# Editing a nanobody against a DUF7674 domain protein

The site on this DUF7674 domain-containing protein from Pseudomonadota poses a mixed chemical problem. Its largely helical surface sets nonpolar side chains beside glutamates, histidines and an arginine. A binder has to cover the greasy parts while leaving polar groups with partners or access to water.

Nothing here is measured: all structures and binding effects are computational predictions.

Target sequence: MSTNHQDDLLAELVKIFPEFRAVWEEENEDEEFRSSSLHSVYMSFLPFVAVAHPTQKQWQLLADHLSEAVASGADRENAADTCFLEHLHQVRLNKILRPLLSKAALAYVRV

Starting nanobody (VHH, 124 residues): QVQLVESGGGLVQPGGSLRLSCAASGFTKSTGPSGWFRQDPGKEREFVAALLSSGSVAAYADSVKGRFTISRDNAKNTLYLQMNNPKPEDTAVYYCARVEASFGGGPFGIYIYWGQGTQVTVSS

Numbering is sequential along each chain and follows no antibody scheme. Of the binder's three variable loops, CDR1 initially rests on target Pro47 and Val51. CDR2 covers the region around target Phe48 and hydrogen-bonds to Glu26, while CDR3 spans target Met43, Leu46, His87 and Val91. Each variant is made from and compared with the parent, the best design so far.

## Tyr111Gln

From what the model says, Tyr111Gln likely diminishes binding greatly. The CDR3 tyrosine only grazes target Gln90, yet the glutamine variant cannot be placed reliably on the target. So marginal a contact does not explain so large a loss. The starting design remains the parent.

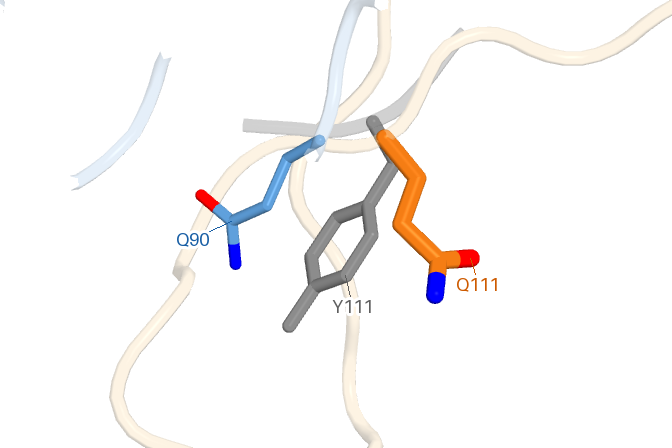
Tyr111Gln near target Gln90, with the variant laid onto the parent's pose, the old side chain gray, the new one orange and the target blue. Throughout, dashed lines are the polar contacts of just the one model drawn; the text goes by what most predictions agree on, which may be fewer bonds.

## Gly55Arg

The Gly55Arg variant is predicted to engage the target about as strongly as the parent does. This CDR2 position keeps its backbone hydrogen bond to target Glu26, and arginine adds a salt bridge to target Glu29. Binder Pro33 also gains target Phe48. The cost of desolvating and ordering a long, charged side chain may cancel these gains. The edit is not kept.

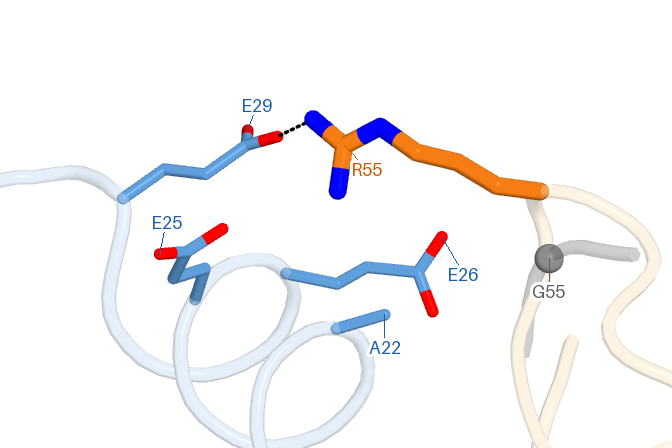
Gly55Arg with target Ala22, Glu25, Glu26 and Glu29, the old binder laid onto the new pose.

## Pro107Lys

Pro107Lys likely favors complex formation, by the model's estimate. Neither residue at this CDR3 position holds a lasting contact with the target, so contacts do not explain the gain. Releasing proline's backbone constraint could help, as could a positive charge facing an acidic protein. Lys107 is carried forward.

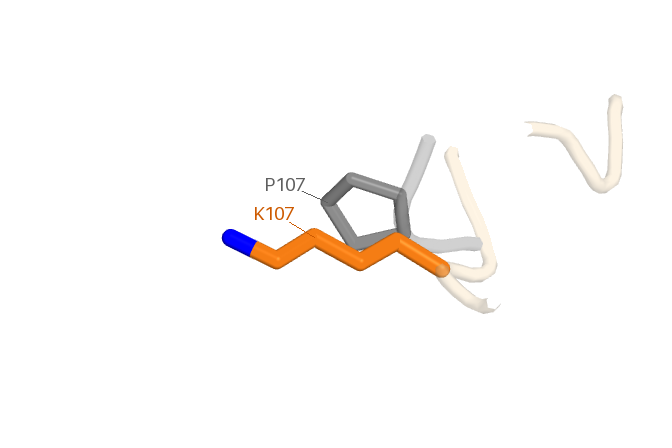
Pro107Lys, with no target residue near enough to draw.

## Tyr111Glu

According to the model, Tyr111Glu likely enhances binding. Tyrosine brushes target Gln90 and Val91, and glutamate brushes only Gln90. Elsewhere, binder Arg45 is no longer close to the like-charged target Arg92. Binder Ser53 gains a hydrogen bond to target Glu27, binder Ala58 meets target Val51, and binder Leu52 trades target Val51 and Ala52 for Val23.

Since the similarly sized glutamine fares so poorly, the negative charge may be what helps, although no salt bridge appears. Glu111 joins the parent.

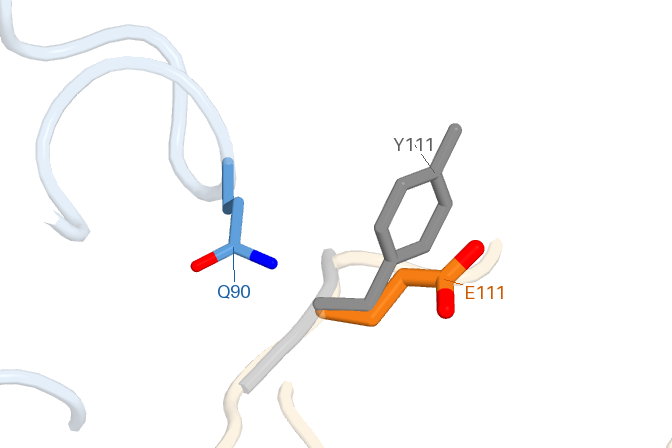
Tyr111Glu beside target Gln90.

## Ala50Tyr + Ser53Leu + Phe103Tyr + Phe108Leu

The Ala50Tyr + Ser53Leu + Phe103Tyr + Phe108Leu variant is predicted to engage the target far less strongly than the parent does. In the parent's CDR2, Ala50 rests on target Val51 and Ser53 hydrogen-bonds to target Glu27. In CDR3, both phenylalanines lie against target Met43, and Phe108 also reaches target Leu46, Cys83 and His87.

The variant has no dependable bound arrangement. Crowding, a lost hydrogen bond or altered aromatic packing could each contribute, but no single edit can be blamed. All are dropped.

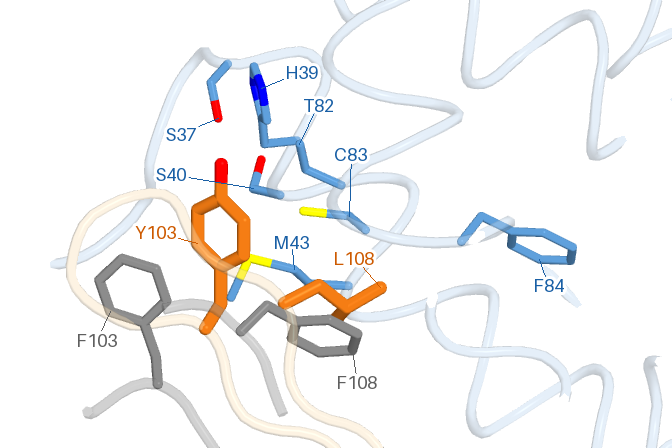
Phe108Leu and Phe103Tyr, laid onto the parent's pose, with target Ser37, His39, Ser40, Met43, Thr82, Cys83 and Phe84.

## Ala101Gly

Ala101Gly is expected to disfavor complex formation. This CDR3 position skims target Pro47 before and after the edit. CDR2 gains contacts with target Glu19, Ala22 and Glu27, but binder Phe108 loses target Leu46 and binder Ala58 loses target Val51. Glycine may loosen the loop that presents Phe108. Alanine stays.

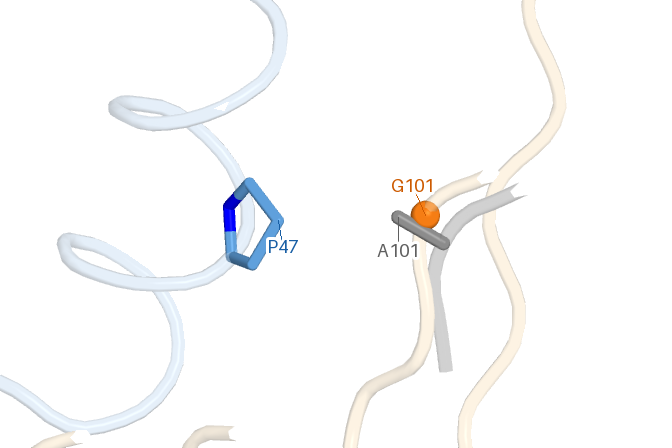
Ala101Gly next to target Pro47.

## Ile110Val

From what the model says, Ile110Val likely diminishes binding. The CDR3 isoleucine bridges target Leu46, Pro47, His87, Gln90 and Val91. Valine, one carbon smaller, keeps Gln90 and Val91 and adds a backbone hydrogen bond to Gln90. Binder Ala58 and Ile112 also lose target Val51 and Arg92, respectively. Shorter reach plausibly costs nonpolar packing in this background, and the parent is unchanged.

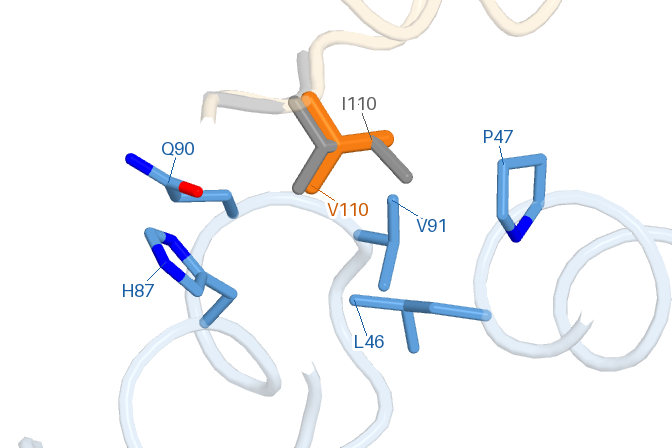
Ile110Val among target Leu46, Pro47, His87, Gln90 and Val91.

## Leu51Ile

The Leu51Ile variant is predicted to engage the target less strongly than the parent does. Either isomer at this CDR2 position makes only glancing contact with target Val51. The losses lie elsewhere, between binder Ala58 and target Val51 and between binder Ile112 and target Arg92. Branching next to the backbone may shift how the binder sits. Leucine is retained.

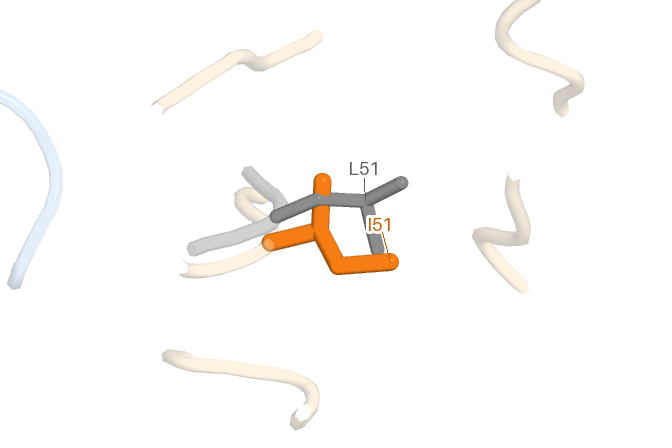
Leu51Ile, with no target residue within drawing distance.

## Glu111Pro

Glu111Pro is computed to disfavor complex formation strongly. Glutamate has just a light contact with target Gln90, but with proline the model finds no trustworthy placement. Proline removes both the charge and the backbone NH, and its ring may distort CDR3 between binder Ile110 and Ile112, which both contact the target. Glutamate stays.

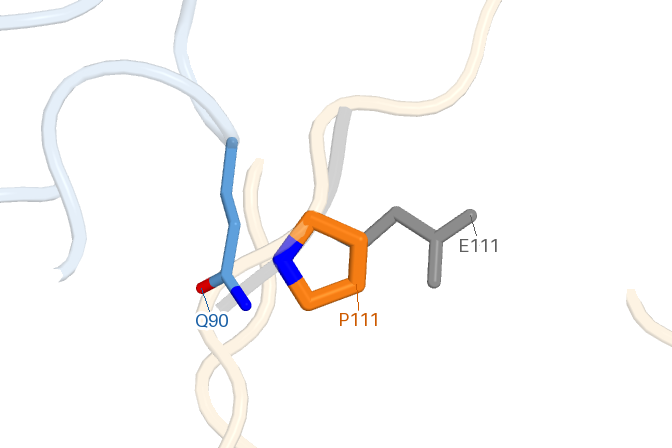
Glu111Pro near target Gln90.

## Ala58Trp

By the model's account, Ala58Trp likely diminishes binding sharply. The CDR2 alanine sits against target Val51, whereas tryptophan reaches target Glu19, Phe48 and Ala52. Binder Ile112 loses target Arg92. The indole touches more of the target, but accommodating its bulk may compromise the wider fit. The edit is discarded.

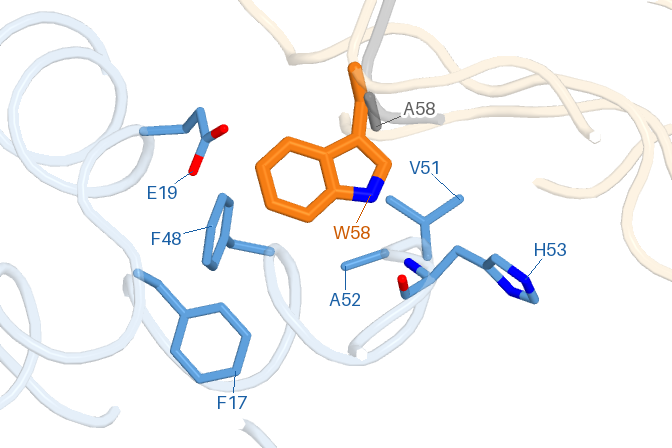
Ala58Trp with target Phe17, Glu19, Phe48, Val51, Ala52 and His53.

## Phe108Asp

The Phe108Asp variant is expected to engage the target much less strongly than the parent does. The CDR3 phenylalanine nestles against target Met43, Leu46, Cys83 and His87, with a backbone hydrogen bond to His87. With aspartate, no reliable complex emerges. A carboxylate probably cannot repay the cost of shedding water on this mostly nonpolar patch, nor fill the ring's space. Phenylalanine remains.

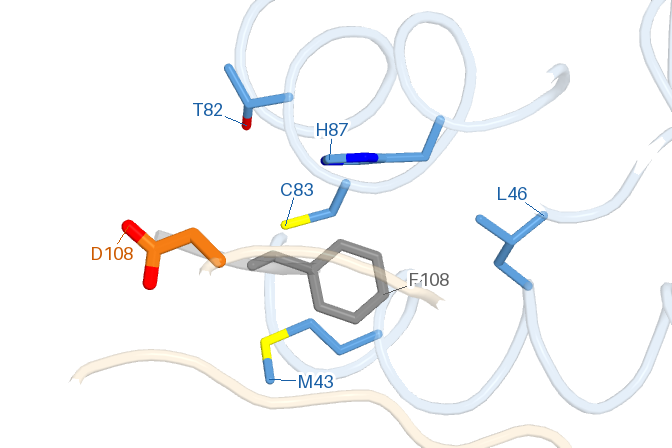
Phe108Asp with target Met43, Leu46, Thr82, Cys83 and His87.

## Ile110Leu

Ile110Leu is predicted to disfavor complex formation by a wide margin. Leucine keeps target Leu46 and Pro47 and makes a backbone hydrogen bond to Gln90, but gives up isoleucine's packing against His87, Gln90 and Val91. Binder Ile112 again loses target Arg92. With size unchanged, shape is the probable cause: valine shares isoleucine's beta branch and costs less. The parent keeps isoleucine.

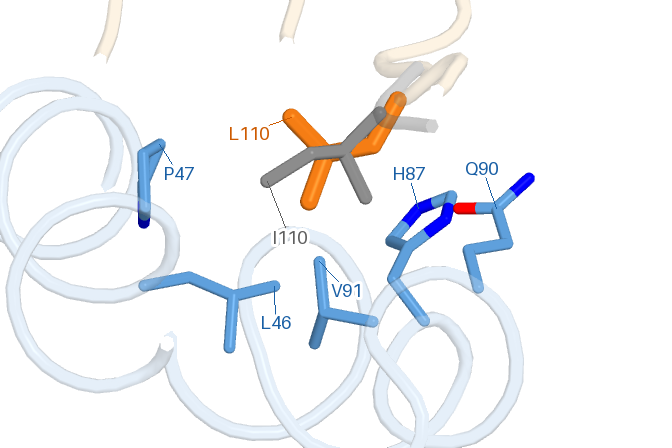
Ile110Leu among target Leu46, Pro47, His87, Gln90 and Val91.

## Gly104Ser

From what the model says, Gly104Ser likely has no appreciable effect on binding. Neither residue at this CDR3 position settles against the target. Binder Leu52 loses target Val23 and binder Ser53 loses its hydrogen bond to target Glu27, which suggests that those contacts are dispensable. The parent is unchanged.

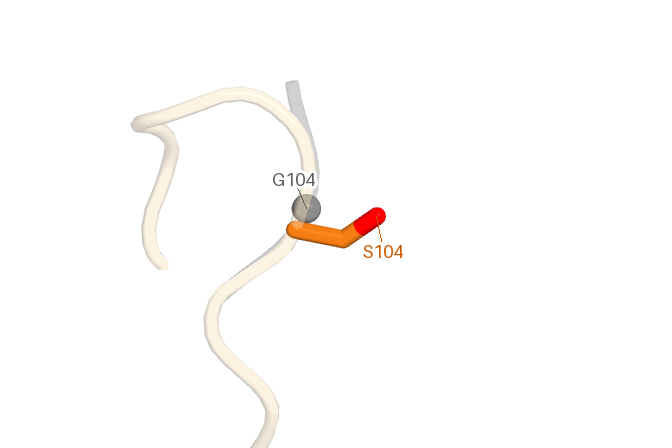
Gly104Ser, with no target residue close enough to show.

## Leu52Asn

The Leu52Asn variant is modelled as engaging the target far less strongly than the parent does. The CDR2 leucine covers target Val23 and Phe48. Asparagine keeps Val23, loses Phe48 and hydrogen-bonds to target Glu26, as binder Ser54 and Ser56 now do. Binder Pro33 and Ala58 lose target Val51, and binder Arg45 again approaches target Arg92. The new hydrogen bonds apparently cannot offset the lost packing and renewed repulsion. Leucine stays.

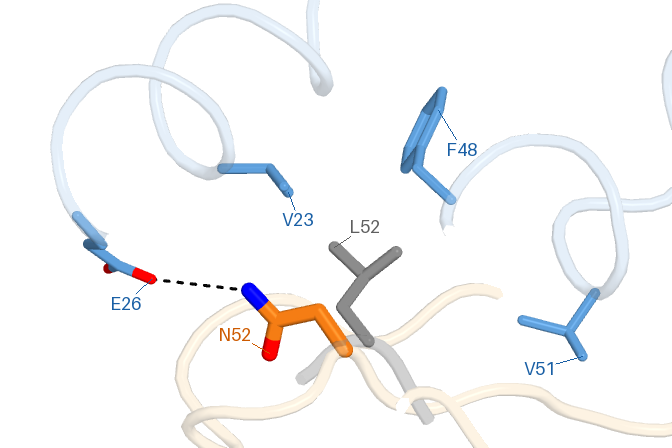
Leu52Asn with target Val23, Glu26, Phe48 and Val51.

## Ser54Gly

Ser54Gly likely favors complex formation, according to the prediction. Serine at this CDR2 position grazes target Glu26, and glycine grazes Glu27. Nearby, binder Leu52 exchanges target Val23 for Glu19, Val51 and Ala52. Binder Ser53 loses its bond to target Glu27, and binder Ala58 leaves target Val51. Glycine may permit a turn that seats Leu52 better. Gly54 is carried forward.

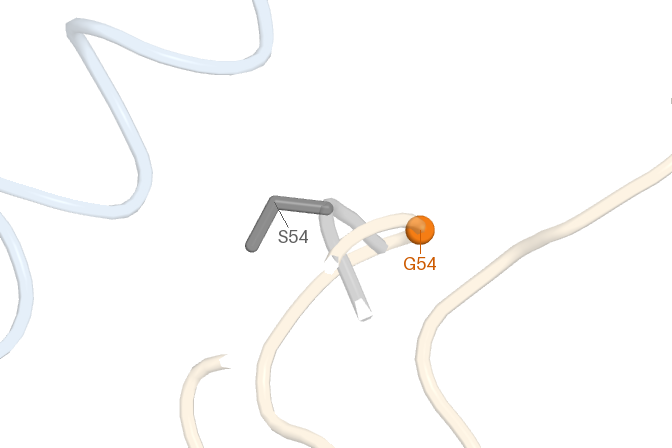
Ser54Gly, with the old binder laid onto the new pose and no target residue near enough to draw.

## Ser34Ala

The model suggests that Ser34Ala leaves binding about the same. Both residues at this CDR1 position only brush target Val51, so the hydroxyl seems to matter little. Binder Phe108 gains a backbone hydrogen bond to target His87, while binder Ile110 loses target Gln90. The edit is not adopted.

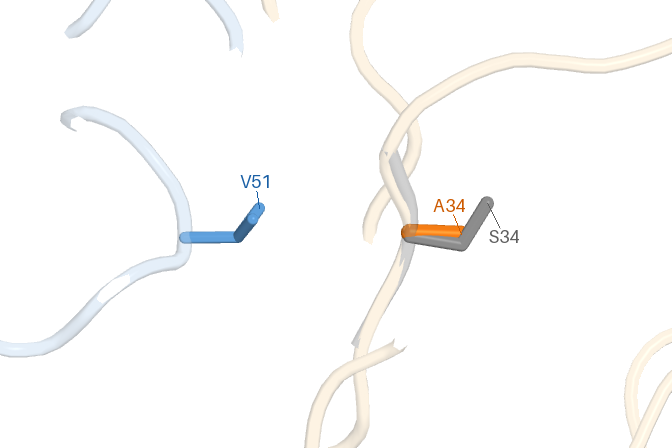
Ser34Ala beside target Val51.

## Ala58Thr + Glu100Asp + Gly104Ser + Ile110Val

The Ala58Thr + Glu100Asp + Gly104Ser + Ile110Val variant is predicted to engage the target more strongly than the parent does. Position 58 in CDR2 and positions 100 and 104 in CDR3 have no persistent target contact before or after. Binder Val110 keeps target His87 and Val91 but gives up Leu46, Pro47 and Gln90. Meanwhile, binder Ser56 gains backbone and side-chain hydrogen bonds to target Glu26, and binder Val57 meets target Ala22.

In an earlier parent, Ile110Val alone is unfavorable and Gly104Ser neutral. A better seated CDR2 may outweigh the reduced CDR3 packing here, but no edit can be credited individually. The whole set enters the parent.

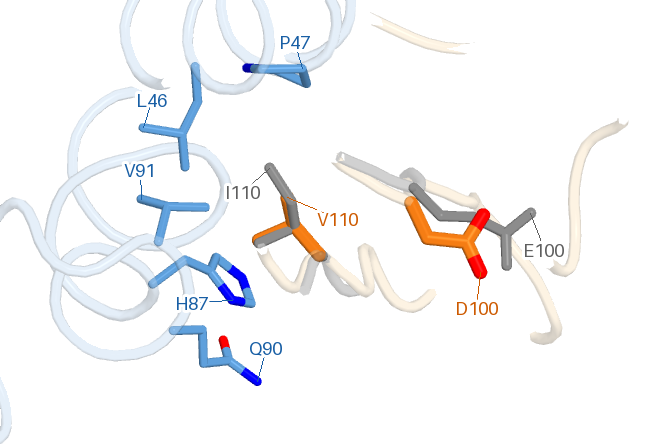
Ile110Val and Glu100Asp with target Leu46, Pro47, His87, Gln90 and Val91.

## Ser53Phe

Ser53Phe is expected to disfavor complex formation heavily. The CDR2 serine touches target Val23 and hydrogen-bonds to Glu26, whereas phenylalanine keeps only Val23. Binder Ser56 loses its backbone bond to target Glu26, and binder Leu52 loses target Glu19 and Ala52. Extra packing by binder Val57 and Val110 does not compensate. The ring probably displaces the loop while depriving the carboxylate of a donor. Serine stays.

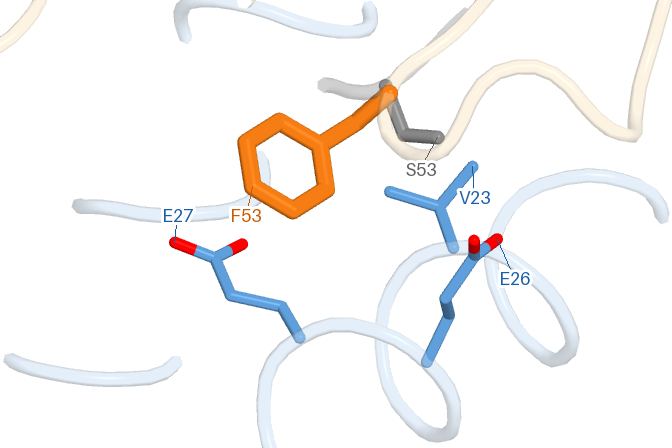
Ser53Phe with target Val23, Glu26 and Glu27.

## The resulting design

The best design overall carries Ser54Gly + Ala58Thr + Glu100Asp + Gly104Ser + Pro107Lys + Ile110Val + Tyr111Glu. It is predicted to bind far better than the starting nanobody, and its interface is modelled with confidence.

Final sequence: QVQLVESGGGLVQPGGSLRLSCAASGFTKSTGPSGWFRQDPGKEREFVAALLSGGSVTAYADSVKGRFTISRDNAKNTLYLQMNNPKPEDTAVYYCARVDASFSGGKFGVEIYWGQGTQVTVSS

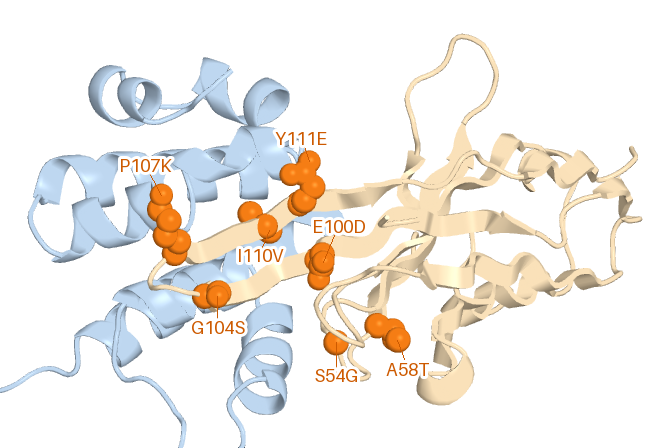
The final complex, with the target pale blue, the binder pale orange and side chains that differ from the start as orange spheres.

## What this target wants from a binder

The predictions favor nonpolar anchors in both CDR2 and CDR3. Binder Leu52 covers target Phe48, Val51 and Ala52, supported by binder Pro33 and Ala50. The binder's aromatic Phe108 covers target Met43, Cys83 and His87. A beta-branched residue at binder position 110 meets target His87 and Val91, with isoleucine preferred in the direct comparison and valine accommodated alongside other edits.

At the polar edge, the predictions favor small donors, binder Ser53 and Ser56, facing target Glu26. They also reward binder residues with little direct contact: glycine at 54, lysine at 107 and glutamate at 111.

In the binder, they argue against polar replacements for Leu52 or Phe108, large aromatics at 53 or 58, leucine at 110, and glutamine or proline at 111. Isoleucine at 51 and glycine at 101 carry smaller predicted costs. An added salt bridge or hydrogen bond does not by itself improve modelled binding, especially when nonpolar packing is lost in exchange.